Q: Which surface of replication factor A protein 3, from Nosematidae, does this 68-residue minibinder cover?

The target sequence is: MFVNTLSNSENKNVSVIGTIEKIDNDIVFLQCGKNEIMIRHNGLDSYKTKNVRVRGIVENGILVEHVVCKIPDDFDINLYERFVEINTKFQSIF

The starting binder is: SEAAMMKRLILVVLKYGTLSEQKDYVKLMIGILKFKLEDPSVSKKDKKEYRKVLKFAQKAQAKLAKMN

Here is the predicted structure of the unmutated complex.
Amino acid sequence: MFVNTLSNSENKNVSVIGTIEKIDNDIVFLQCGKNEIMIRHNGLDSYKTKNVRVRGIVENGILVEHVVCKIPDDFDINLYERFVEINTKFQSIF
Amino acid sequence: SEAAMMKRLILVVLKYGTLSEQKDYVKLMIGILKFKLEDPSVSKKDKKEYRKVLKFAQKAQAKLAKMN
């Protein structure tokens, strides 16, 4: 499930796409639209592009990384909030 | 499978969404499917399924472009 905030996702497996804002010890801060998302990382090898996709489980309001992928530069990050909006609108059919 | 779920989401948006929603959703889903194909944690079998969904989504995108 792709999300743009962790607020209602505690203990759920979720995916986010966002822009790396800063890195402080074991926490990567991603800007995801207007939201800041904290990632607990397991190493920074894949945090090498401007934007990254992170999948993991939310624990205590922090996304604990399981998978991190680089995002190609041609990905339209500005549409990500629109994608989450559309996905939420139609999720009730599933 | 995740690939089957992604295709079903595309189909639902294509059936019930506005043209604007359809174009935006298909464009972003294509981007996400390309990430799946580049993800080393995804099995070769699963990548084959993601490629099928990617081709479907690209075909849909081309059709949507003609509707303007």

A: The site spans a target helix running from about L79 to I93, strand residues including I17, R53, R55, C69 and K70, and loop residues F2, I71, P72, F75 and F94. Every structure and outcome here is computed, and none rests on a binding measurement.

Q: What does Y25K do, in the binder's second helix?

A: The starting design has no reliable pose on the target, so Y25's partners are unknown. The mutant is less likely to bind, by the model, and is set aside. It cannot be placed reliably either, so contacts offer no explanation.

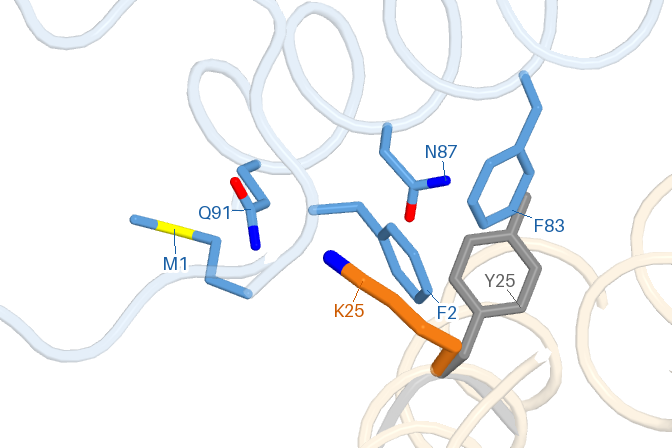
Y25K near target M1, F2, F83, N87 and Q91, with the old binder laid onto the new pose, the old side chain gray, the new one orange and target residues blue. These views use one predicted model apiece and draw its polar contacts as dashes; the text counts only contacts that most of the models share.

Q: And R8A, in the first helix?

A: R8's contacts are equally uncertain. Predicted affinity is about the same, and R8 stays. The pose remains unresolved with alanine.

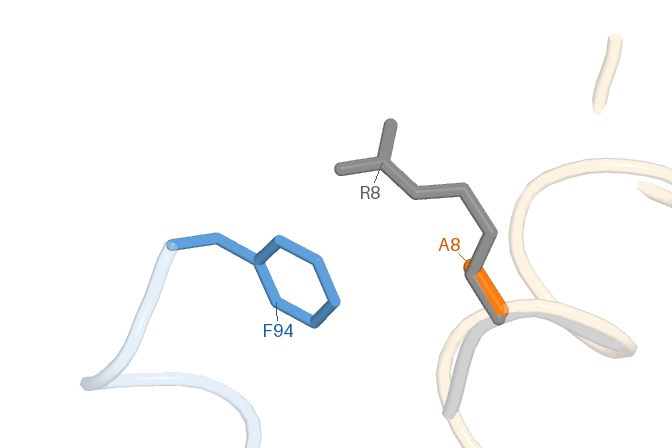
R8A, shown with target F94.

Q: What about Y25V?

A: Again the tyrosine has no assignable contacts. The predicted effect is neutral, so Y25 remains. Without a dependable pose, it is unclear why valine is tolerated where lysine is not.

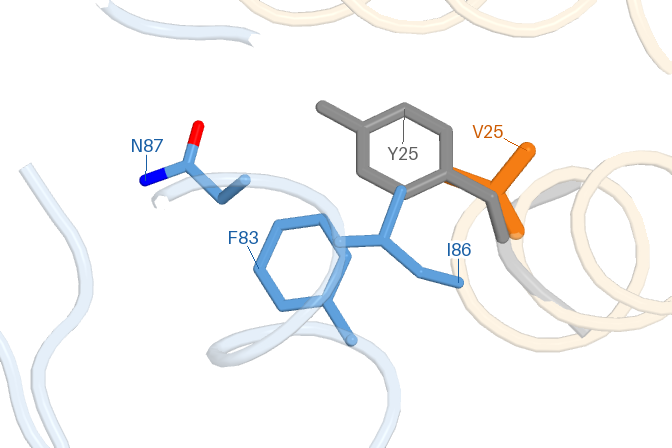
Y25V beside target F83, I86 and N87.

Q: How does V13Y fare?

A: V13 lies in the first helix, with no known partners yet. The mutant is expected to be a weaker binder and is dropped. Its placement is uncertain too, which leaves the cause open.

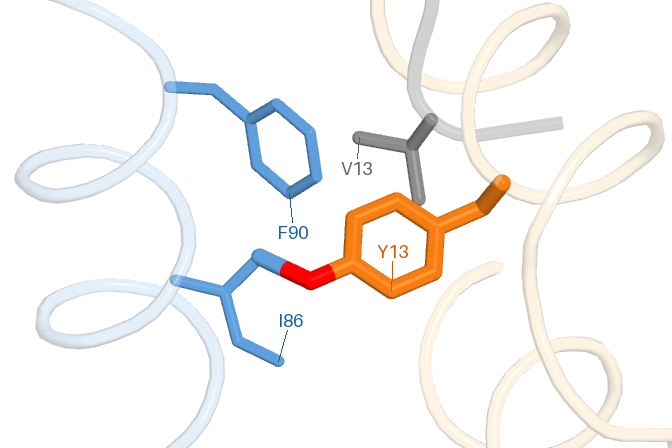
V13Y with target I86 and F90.

Q: What happens with L9G?

A: L9, also in the first helix, has no contacts that can be trusted. The edit is predicted to boost binding and is carried forward. The binder now takes a definite pose, with G9 just grazing target F94. Glycine usually destabilizes a helix, but losing the side chain may let this one settle against the target.

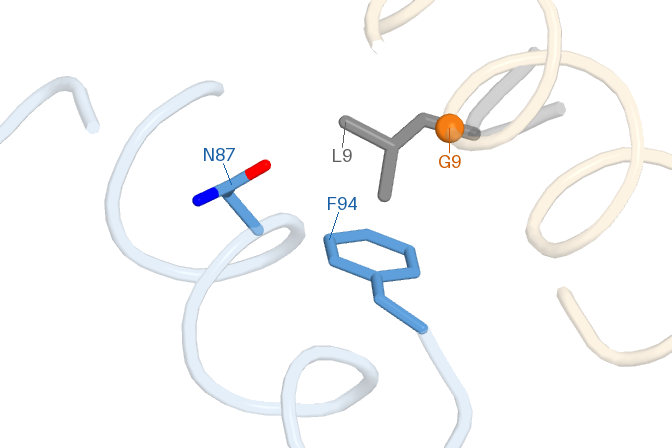
L9G near target N87 and F94.

Q: What does K36L do on that background?

A: K36, in the second helix, sits near target R53 and R55, which share its positive charge. Predicted affinity increases, making this the best design so far. L36 only brushes R53, so relief of repulsion is the likely reason. Elsewhere, binder D39 gains contact with target C69, while binder V13 loses target F90.

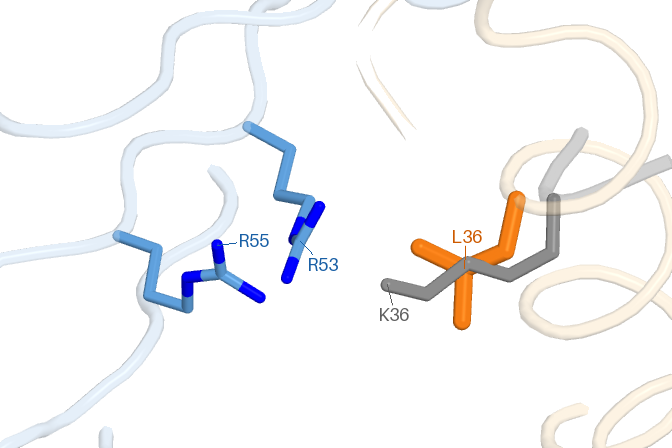
K36L beside target R53 and R55.

Q: And L28A/F35A together?

A: Both are in the second helix. L28 rests against target F75, L79, Y80 and F83, and F35 against target I71, P72 and F75. The mutant is expected to be a far stronger binder, and both edits are kept.

A28 retains L79 and F83, and A35 retains P72. Binder I32 now reaches target F75 and Y80, and binder M6 meets target F2. Smaller side chains plausibly let the helix seat more closely, though neither edit can be credited alone.

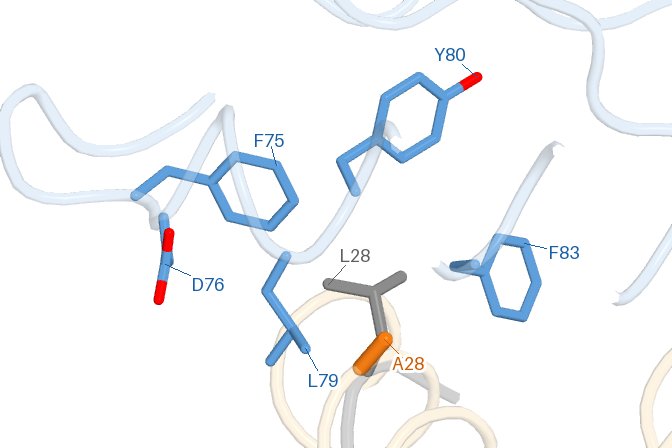
L28A among target F75, D76, L79, Y80 and F83.

Q: What comes of E21K?

A: E21, in the second helix, lies against target I86 and K89 and forms a salt bridge with that lysine. The predicted effect is strongly negative, so E21 stays. K21 puts a positive charge beside K89, probably turning attraction into repulsion. Farther off, binder E2 loses its hydrogen bond to target S15 and its salt bridge to target R53, and binder M6 leaves target F2.

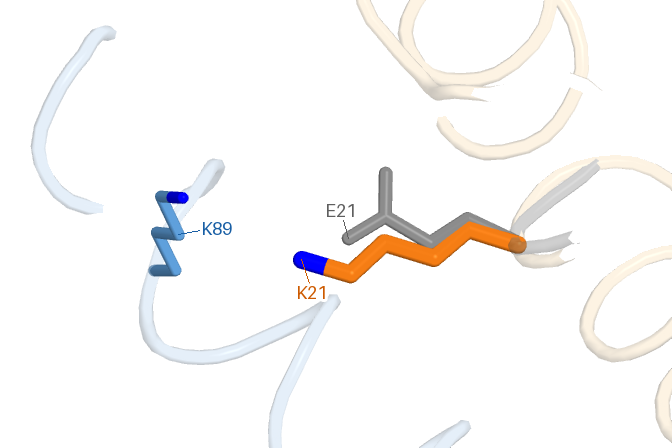
E21K near target K89, with the old binder laid onto the new pose.

Q: What about G9I/E21D?

A: G9 scarcely meets target F94, while E21 has its contacts with target I86 and K89. This mutant is far less likely to bind, by the model, and neither edit is kept.

I9 presses on F94, and D21 touches I86 and forms salt bridges with target R82 and K89. Binder V13 gains target F90, but binder V12 and Y16 both lose target I93. Bulk at position 9 may shift the first helix, which would fit the L9G result, although the shorter acid could also be responsible.

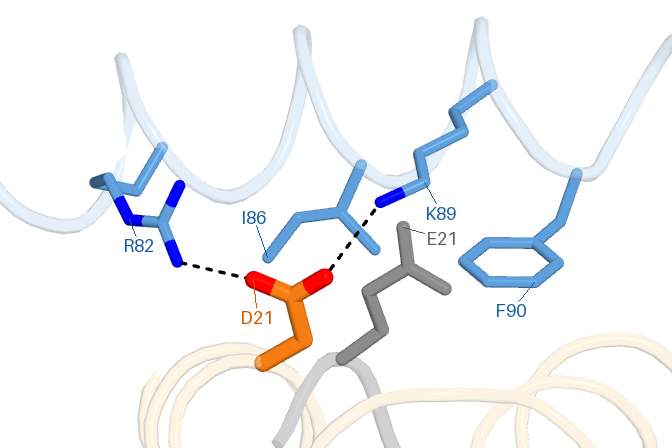
E21D with target R82, I86, K89 and F90.

Q: How does E38D compare?

A: E38, late in the second helix, makes only glancing contact with target P72. Predicted affinity is essentially unchanged, and the edit is left out. D38 has no lasting target contact, and binder R8 slips off target F94. Position 38 seems to contribute little.

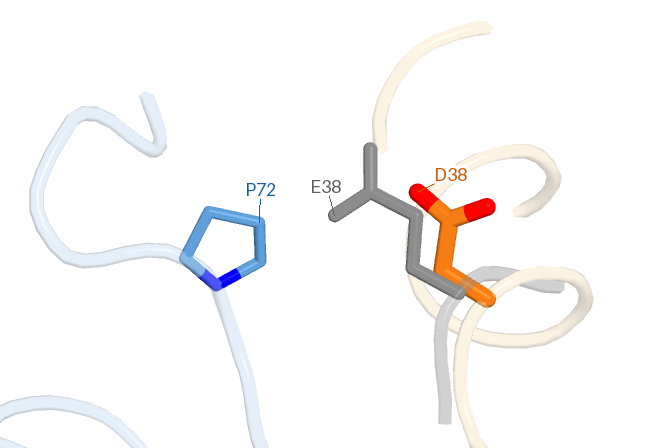
E38D near target P72.

Q: And E38F/Y50E?

A: E38 skims target P72, and Y50, in the third helix, skims target R53 and R55. The mutant is about as likely to bind, by the model, so the best design so far stands. F38 lies against target K70, I71 and P72, binder A35 gains target I71 and F75, and E50 has no stable partner. The added packing brings no net gain, although the two edits could offset each other.

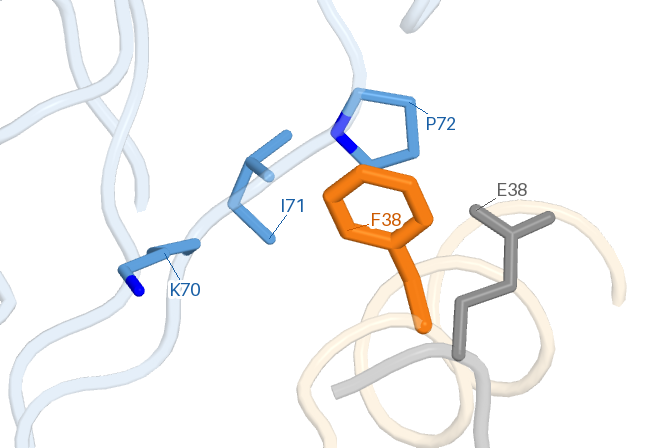
E38F alongside target K70, I71 and P72.

Q: What does R8Y change?

A: R8 leans on target F94. The predicted effect is neutral, and arginine is retained. Y8 keeps that contact and hydrogen-bonds to the backbone of target I93, so it may simply be an equivalent way to cover this spot.

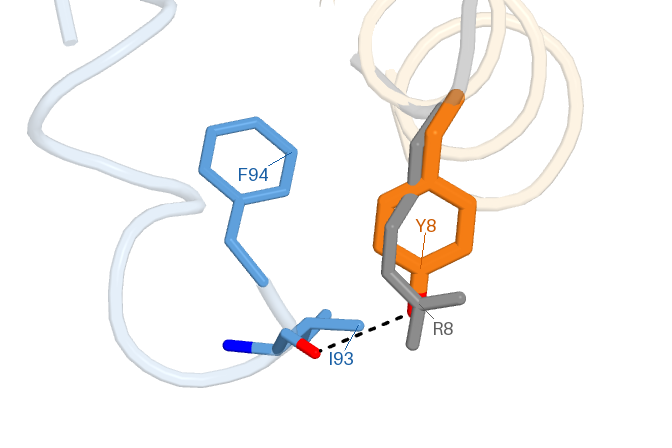
R8Y with target I93 and F94.

Q: What happens with E21V/Y25R?

A: E21 pairs with target K89 and touches I86. Y25 lies across target F83, I86 and N87, with a hydrogen bond to N87. Predicted affinity decreases sharply, and both edits are discarded. The mutant has no reliable pose. Losing a salt bridge and aromatic packing together is a plausible cause, but their shares cannot be separated.

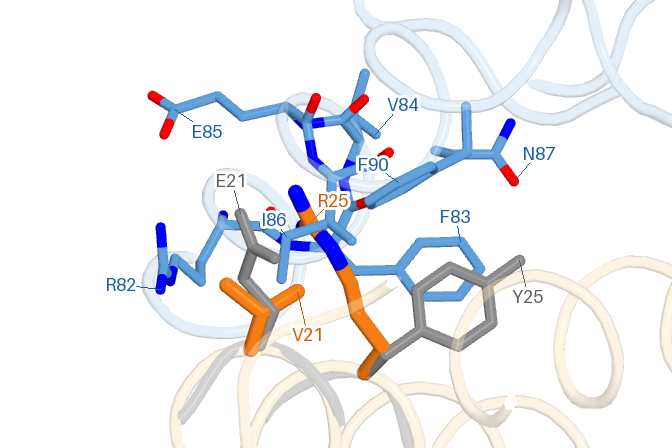
E21V/Y25R laid onto the earlier design's pose, with target R82, F83, V84, E85, I86, N87 and F90.

Q: How about V42W?

A: V42 sits in a binder loop, in faint contact with target C69. The mutant is expected to bind about equally well and is not adopted. W42 rests more fully on C69, and binder A35 picks up target I71, but these contacts apparently add little.

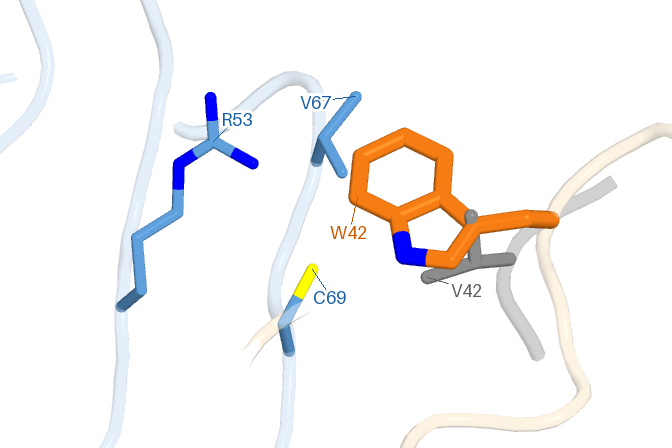
V42W near target R53, V67 and C69.

Q: And R8H/E21R?

A: R8 contacts target F94, and E21 contacts target I86 and K89. The pair is predicted to diminish binding and is dropped. H8 still meets F94, R21 still meets I86 and K89, and binder V13 gains target F90. However, a like charge replaces the salt bridge to K89. That is the likely cost, given E21K, though R8H is not assessed alone.

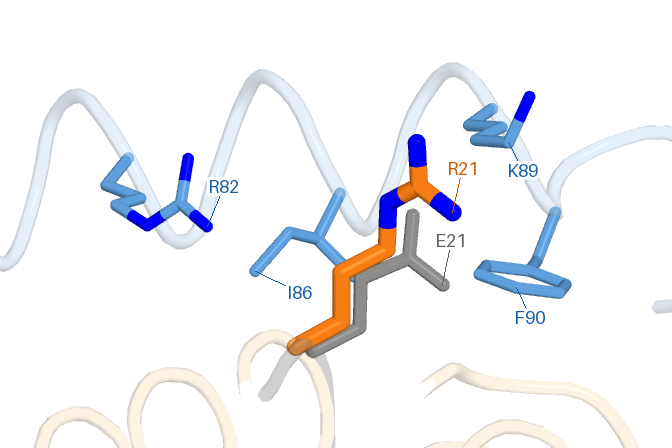
E21R beside target R82, I86, K89 and F90.

Q: What does L36F do?

A: In the best design so far, L36 sits against target R53 and C69. The predicted effect is positive, and the edit is carried forward. F36 keeps R53 and trades C69 for target F2, while binder E2 loses its hydrogen bond to target S15. An aromatic ring can pack with both a phenylalanine and the flat end of an arginine, which may explain its advantage over leucine and lysine.

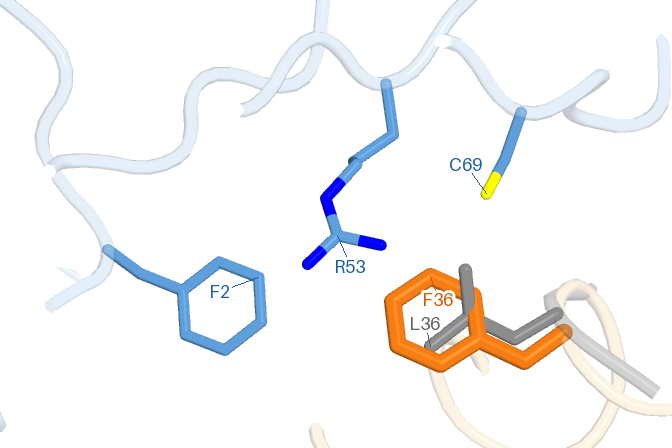
L36F with target F2, R53 and C69.

Q: What about M29L?

A: M29, in the second helix, touches target F83. Predicted affinity holds about level, so methionine stays. L29 touches the same ring, suggesting that either hydrophobic side chain serves.

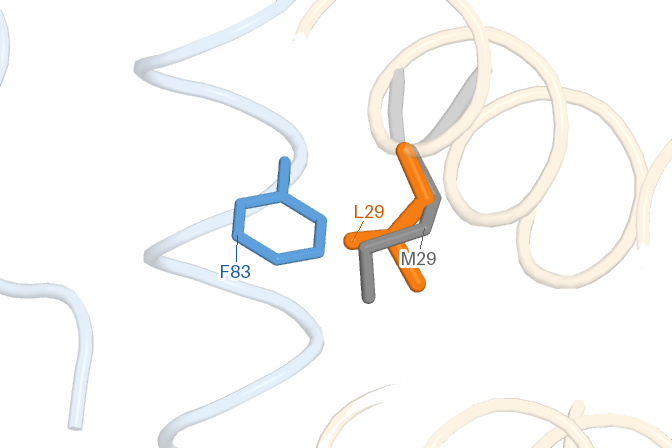
M29L beside target F83.

Q: How does A28W fare?

A: A28 nestles against target L79 and F83. The mutant is expected to be a much weaker binder, and alanine is kept. W28 reaches target F75, L79, Y80 and F83, but binder I32 loses target F2 and Y80, and binder R8 loses a hydrogen bond to the backbone of target I93. The large ring probably props the helix away from the surface, as leucine may also do.

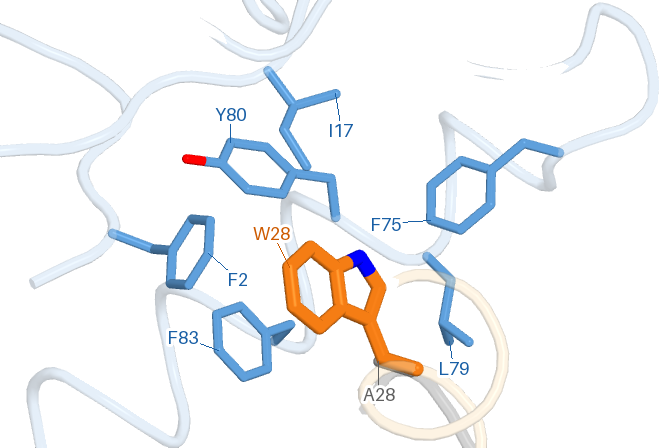
A28W among target F2, I17, F75, L79, Y80 and F83.

Q: Which design comes out best overall?

A: It is the one carrying L9G/L28A/F35A/K36F. By the model, it is far more likely to bind than the start, and its interface is predicted with confidence.

Its sequence is: SEAAMMKRGILVVLKYGTLSEQKDYVKAMIGILKAFLEDPSVSKKDKKEYRKVLKFAQKAQAKLAKMN

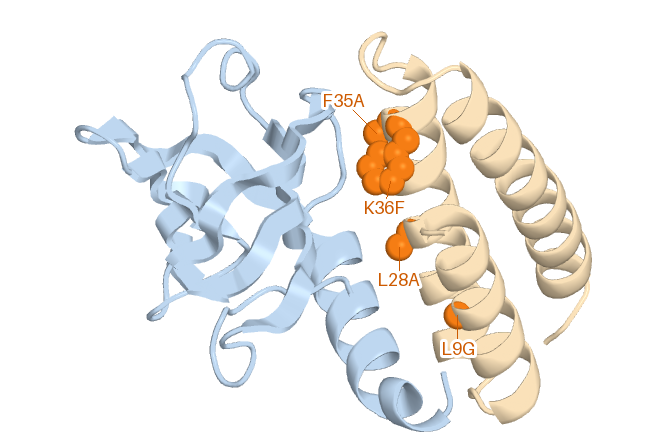
The whole final complex, with the target pale blue, the binder pale orange and side chains that differ from the start as orange spheres.

Q: So what does this target want from a binder?

A: The predictions favor a closely seated second helix with a hydrophobic face. At its center, binder I32 contacts target F2, I17, F75, Y80 and F83, flanked by alanines at 28 and 35. The case for a small residue is firmer at 28, since 35 never changes alone. Binder Y25 and M29 cover target F83, and leucine also serves at 29. On the first helix, glycine is favored at 9, while V12 and Y16 cover target F90 and I93.

Around that core, the predictions favor glutamate at binder position 21, facing target K89, and phenylalanine at 36, against target F2 and R53. Binder E2 forms modelled salt bridges with target R53 and R55, as binder D24 does with target R82, though no edit tests them.

They disfavor positive charge at binder positions 21 and 36, and probably 25, as well as bulk at 28 and possibly at 9 and 13. The mutants with larger side chains at 38 or 42 add contact without improving predicted binding.